The target is a YHS domain-containing protein from an unclassified Stappia, or possibly one domain of it: MAVIAATLATSDARAQDFATDTMSGYALGGHDPVAYFIVRRPREGLPRHEVRWGGTIWVFVNEGNQAAFEADPEIYAPHLAGCDPVALADGFVTAGNPRVFALYETRLLLFHSEINRFLFLADPKSQITAAEENAERQGCGGR

The starting design is a 91-residue minibinder: MSRLTKLILEAIAEYAEYKKLASKEEFTEEEIEETIKKGIKILKLFSQIDFEQERLGKDSSEFLKQFMEDFLEEFKEFLRENGASYLLGDQ

Co-folded model of the target and the binder:
């Protein structure tokens, strides 16, 4: 006798909509999120070092970076889901370029252009405050 | 006139004024500040042009992209030469 149990499953694990490359399916266009903090430059990860987290796929240069991310992914994942904070401050949602970044208050920020990175770094407190006030969207995933 | 055209024309006019300010052999502190404010205004216009093009589904021309990039480097050099490297931020 099979018993059908109706389960009320709230499957909404409010996944952040991290900017994801549509061809590969990788966050950060396949750049290693940990590498920004370790070597202070963008590095492409390898498919054999991957983690599924936050509704997307992350790749890493090596097992050490993968392990660091698995231990505390929120530390390394881009702030604002990888949206450009200068654009957000102006009310626009656009993904940052993985090769144009800054580390600000221990978080990774990505920018659409070098110009936006300059504008941010010239007045970071004002820009991040406005960006966070305007960040009512849940993601930056190219929709 | 479209917003994109208006932004581009304003950026061109501001760039002309910047070049006049930045063409001196020597600068007072007040002149340096005025030139910096102009340069930042130009960069803000460039950012708005980029966003307006994206909103319209248009790509920037290679000429416009190169112009923006060349100005950014020109302005950074002005900052280095005139004691304003603090605006370049930490990298």

The target's site includes a helical stretch with hydrophobic I115, F118 and L119 and polar E114 and N116. Nearby are helical A87 and D90 and loop residues F92, T94, H112 and S113. The binder meets it mainly with helix 2 (L43 to E54) and helix 3 (M68 to L79). All structures and outcomes here, whether gains, losses or ties, are computational predictions, not measurements.

The first candidate, K44Y, L72G and F75D, scores far below the starting design. Originally, binder K44 lies against target L119, L72 against target E114, I115 and F118, and F75 against target F118. The candidate cannot be placed reliably, but glycine and a charged aspartate plausibly strip away hydrophobic cover.

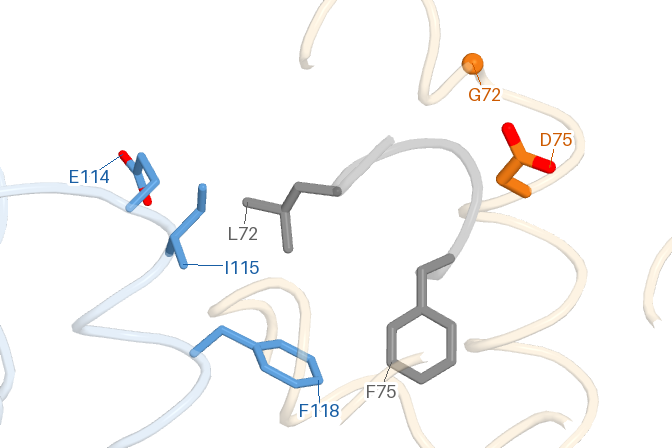
L72G and F75D, laid onto the earlier pose beside target E114, I115 and F118, with old side chains gray, new ones orange and target residues blue. Here and below, any dashes link polar atoms that lie close in one sampled model; only those that persist from model to model count as bonds in the text.

With L43Y, K44R and K76Q, predicted binding is weaker. In helix 2, tyrosine keeps the leucine's contacts with target I115, F118 and L119, while arginine only grazes target L119. Glutamine gives up a faint contact with target F118. Binder F46 also leaves target I115, so the larger side chains may unsettle the fit.

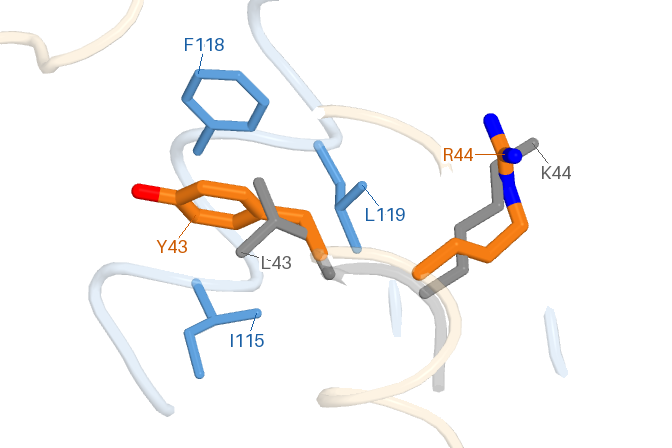
L43Y and K44R beside target I115, F118 and L119.

E54N with Q91W is strongly disfavored by the calculation. The shorter asparagine loses the glutamate's hydrogen bond to target T94. In the binder's tail, tryptophan trades a marginal contact with target L121 for one with target R40. Either change could be responsible.

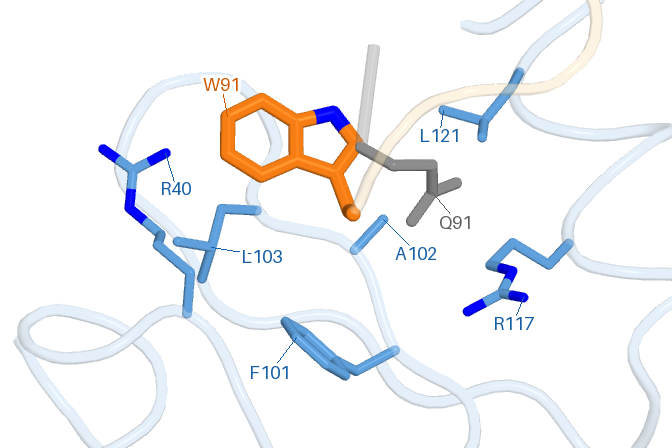
Q91W among target R40, F101, A102, L103, R117 and L121.

E54S and L72K together are expected to hurt badly. No dependable pose emerges, but serine is probably too short to replace the glutamate at target T94, and lysine brings a charge where leucine covered target I115 and F118.

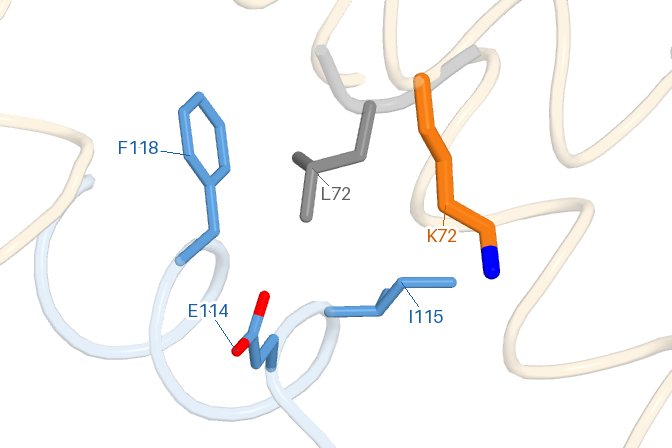
L72K beside target E114, I115 and F118.

F51D with Q91D scores about level with the starting design. Aspartate at binder position 51 still touches target F92, but leaves target A87 and sits near the like charge of target D90. Binder E54 loses its hydrogen bond, and the tail its faint contact with target L121. These losses do not explain the tie.

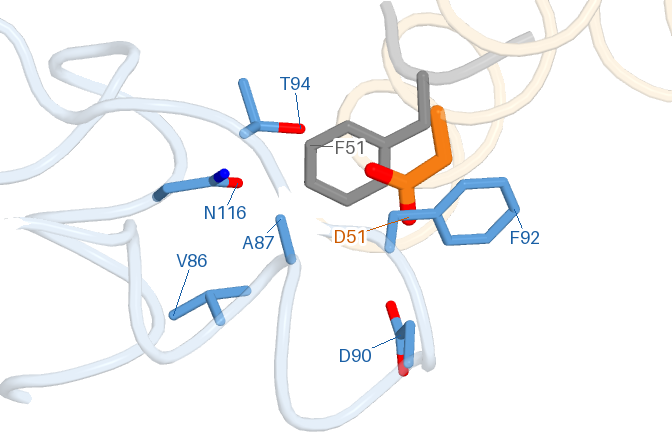
F51D among target V86, A87, D90, F92, T94 and N116.

The combination of binder edits L43A, Y86E and D90N is computed to be favorable, and becomes the best design so far. Alanine releases target I115 but keeps F118 and L119, while binder I40, K76 and L88 all gain contact with target F118. A smaller side chain may let the helices settle around that ring. Binder E86 only brushes target L121 and N90 has no lasting contact, though either may contribute.

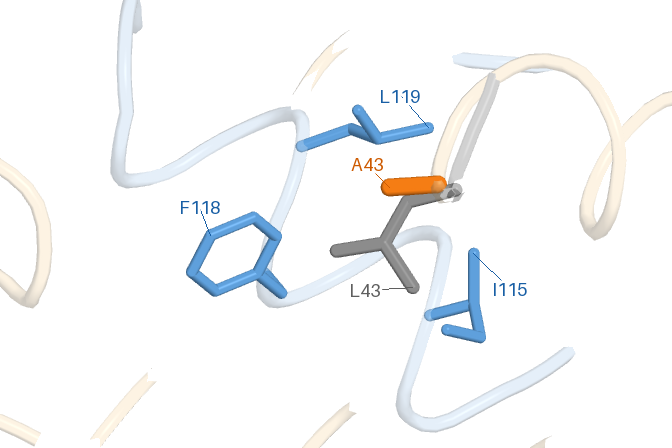
L43A beside target I115, F118 and L119.

Adding E54Y, L72Q and E86D makes predicted binding much weaker. Tyrosine loses the hydrogen bond to target T94, and polar glutamine retains only target I115 from the leucine's contacts. Binder position 86 stays peripheral. Binder K76 and L88 leave target F118, and a new salt bridge from K76 to target E114 apparently cannot compensate.

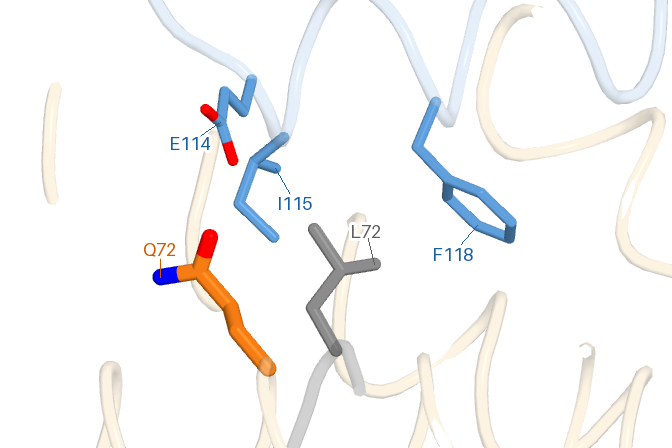
L72Q beside target E114, I115 and F118.

S47E, E54D and F75W score far below the best design so far. The serine's hydrogen bond to target N116 gives way to a glutamate that touches target V86 and L119 but approaches acidic target D90. The shortened acid at binder position 54 loses target T94. Tryptophan stays on target F118, while binder L72, K76 and L88 come off it, perhaps crowded out.

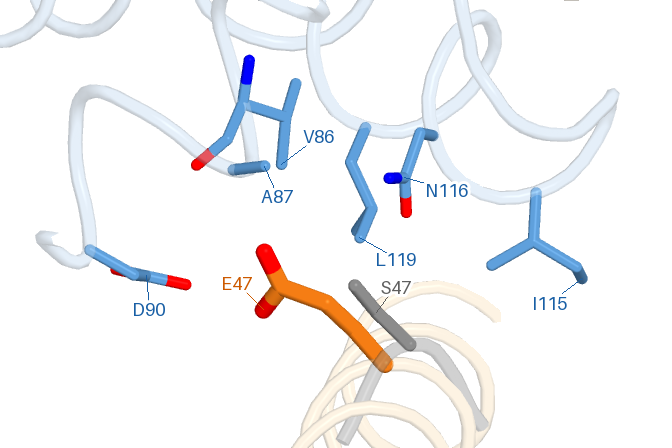
S47E among target V86, A87, D90, I115, N116 and L119.

The calculation favors D50E with F51Y, and both edits are carried forward. In helix 2, the longer glutamate turns a glancing contact with target S113 into a hydrogen bond. Phenylalanine rested against target A87, whereas tyrosine also covers target D90 and F92 and hydrogen-bonds to target D90, N116 and the A87 backbone. A ring with a hydroxyl tip seems well suited to this partly polar spot, although the two edits share the credit.

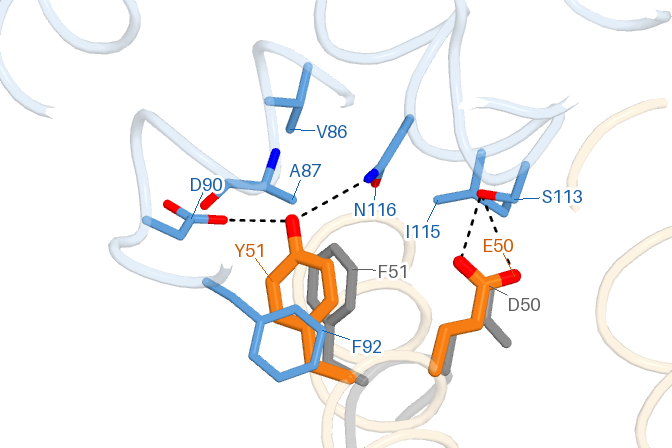
F51Y and D50E among target V86, A87, D90, F92, S113, I115 and N116.

For F46Y, E54Q and L72F, predicted binding is far weaker. The aromatic replacements keep their predecessors' partners, and glutamine keeps the bond to target T94 while leaving target F92. However, binder E50 loses its bond to target S113, and Y51 its bond to target D90. Extra bulk may disturb the fit some distance away.

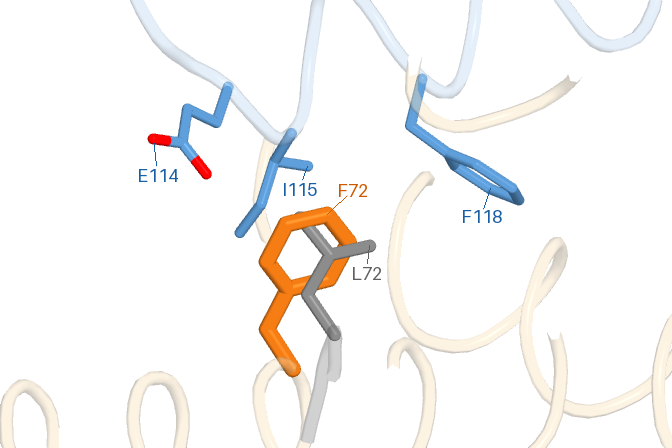
L72F beside target E114, I115 and F118.

E54Y paired with L72Y is computed to be highly unfavorable. Binder Y54 touches target T94 without the former hydrogen bond or the contact with target F92. Binder Y72 keeps the leucine's partners, but K76 and L88 lose target F118, suggesting that larger rings are hard to accommodate.

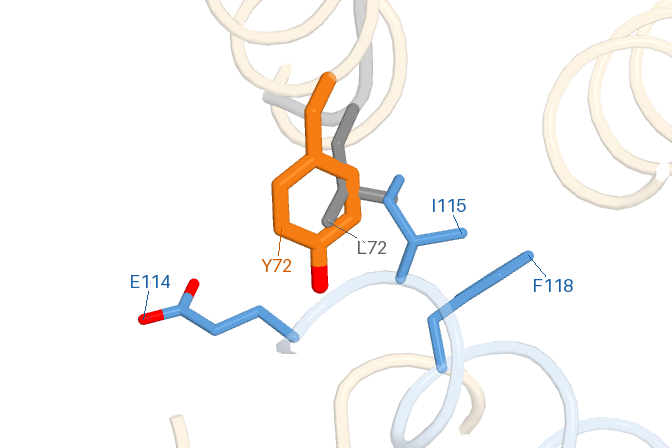
L72Y beside target E114, I115 and F118.

F46I and Y51I are expected to hurt considerably. Binder position 46 still meets target I115. Isoleucine at binder position 51 retains target A87 and F92, but has no hydroxyl and loses all the tyrosine's hydrogen bonds, the likeliest cost.

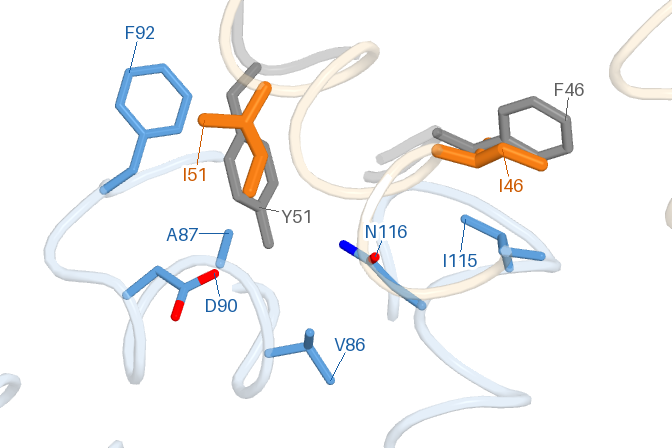
Y51I and F46I among target V86, A87, D90, F92, I115 and N116.

The candidate with E50Q, L79N and L88I falls far below the best design so far in score. Glutamine preserves the bond to target S113. The replacements for both leucines only skim target F118, and binder A43 leaves it too. Thinner cover of that ring may matter, though removing the glutamate's charge could as well.

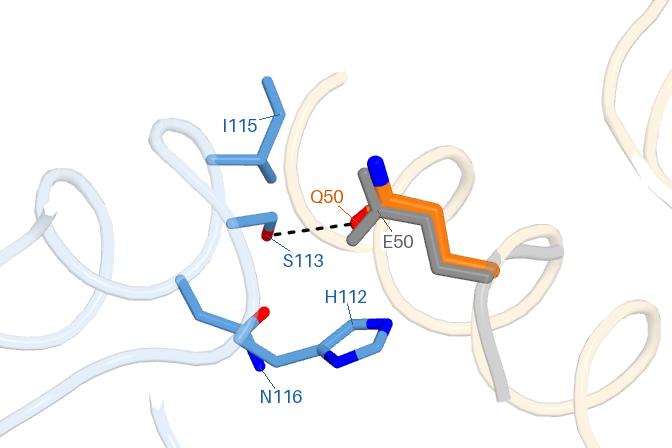
E50Q among target H112, S113, I115 and N116.

Y51E with L72I is heavily disfavored by the calculation. Glutamate sacrifices the tyrosine's hydrogen bonds and lies near the like charge of target D90, while binder E54 loses target F92 and T94. Isoleucine keeps only target F118 of the leucine's partners. Since aspartate at binder position 51 was tolerated earlier, repulsion alone is a doubtful explanation.

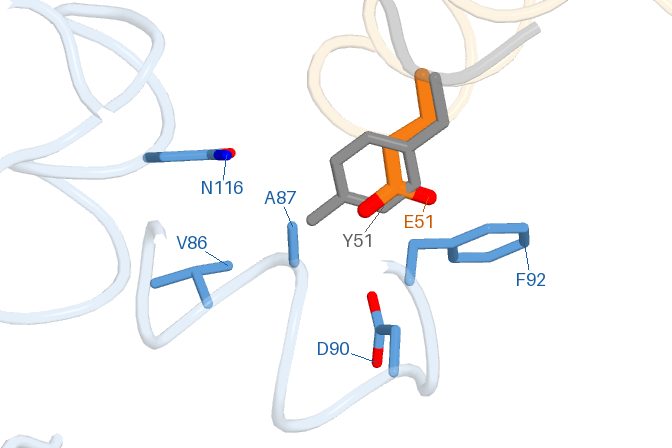
Y51E among target V86, A87, D90, F92 and N116.

K37A, E54I and L79G are together expected to help, giving a new best design so far. Isoleucine exchanges the hydrogen bond to target T94 for snug contact with target F92, T94 and H112, so compact hydrophobic packing may serve here. Glycine abandons target F118, but binder Q91 now lies against that residue and hydrogen-bonds to its backbone. Binder position 37 has no lasting contact before or after. No edit can be credited separately.

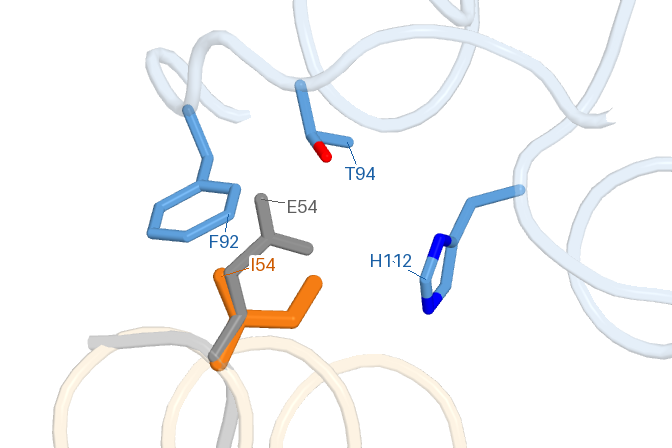
E54I beside target F92, T94 and H112.

Predicted binding is much weaker with E50R, L72V and L88Y. Arginine loses the bond to target S113 and merely grazes target H112. Valine, shorter than leucine, reaches only target I115, and tyrosine makes scant contact with target F118. Binder Q91 also lets go of that ring, leaving it less enclosed.

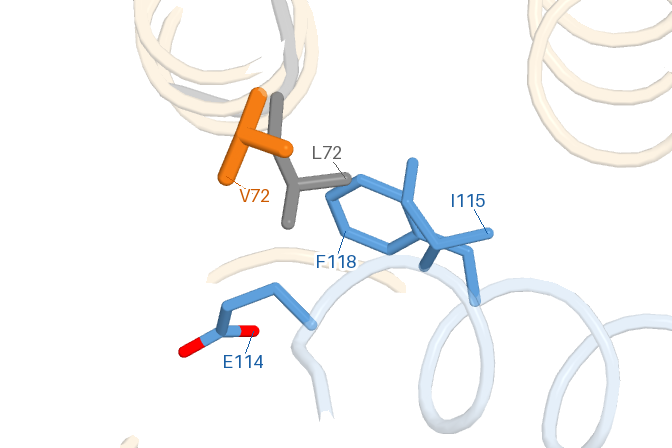
L72V beside target E114, I115 and F118, with the old binder laid onto the new pose.

F75N with L87I scores below the best design so far, and the pose shifts. Asparagine still touches target F118, while isoleucine in helix 4 swaps a faint contact with target A122 for a firmer one with target L121. Binder F71 and F78 move onto target F118 as K76 and L88 leave, and binder I54 loses target T94. The original phenylalanine may help hold the helices in position.

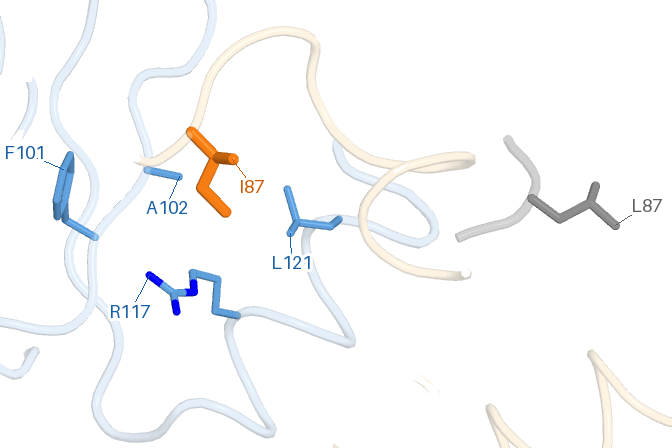
L87I among target F101, A102, R117 and L121, with the old binder laid onto the new pose.

The best design overall carries binder edits K37A, L43A, D50E, F51Y, E54I, L79G, Y86E and D90N. It scores far above the start, with a confidently predicted interface: MSRLTKLILEAIAEYAEYKKLASKEEFTEEEIEETIAKGIKIAKLFSQIEYEQIRLGKDSSEFLKQFMEDFLEEFKEFGRENGASELLGNQ

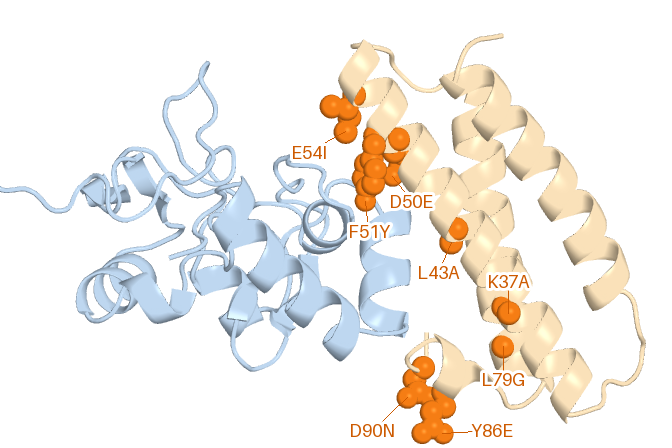
The final complex, with the target pale blue, the binder pale orange and side chains that differ from the start as orange spheres.

The predictions favor a binder that surrounds target I115, F118 and L119 with closely fitted, largely hydrophobic side chains. Binder L72 and F75 are central, supported by F46, K44, K76, L88, Q91 and a small residue at position 43. Every candidate replacing L72 scores far lower, though each carries other edits too. At the site's more polar edge, the favored binder residues are serine at 47 for target N116, glutamate at 50 for target S113, and tyrosine at 51 for target D90, N116 and the A87 backbone. Isoleucine at binder position 54 suits the surface of target F92, T94 and H112.

The calculations argue against charge, added bulk or shortening at binder positions 72 and 75, against an acid at 47, and against giving up the tyrosine at 51. Because the edits come in groups, these preferences remain inferences.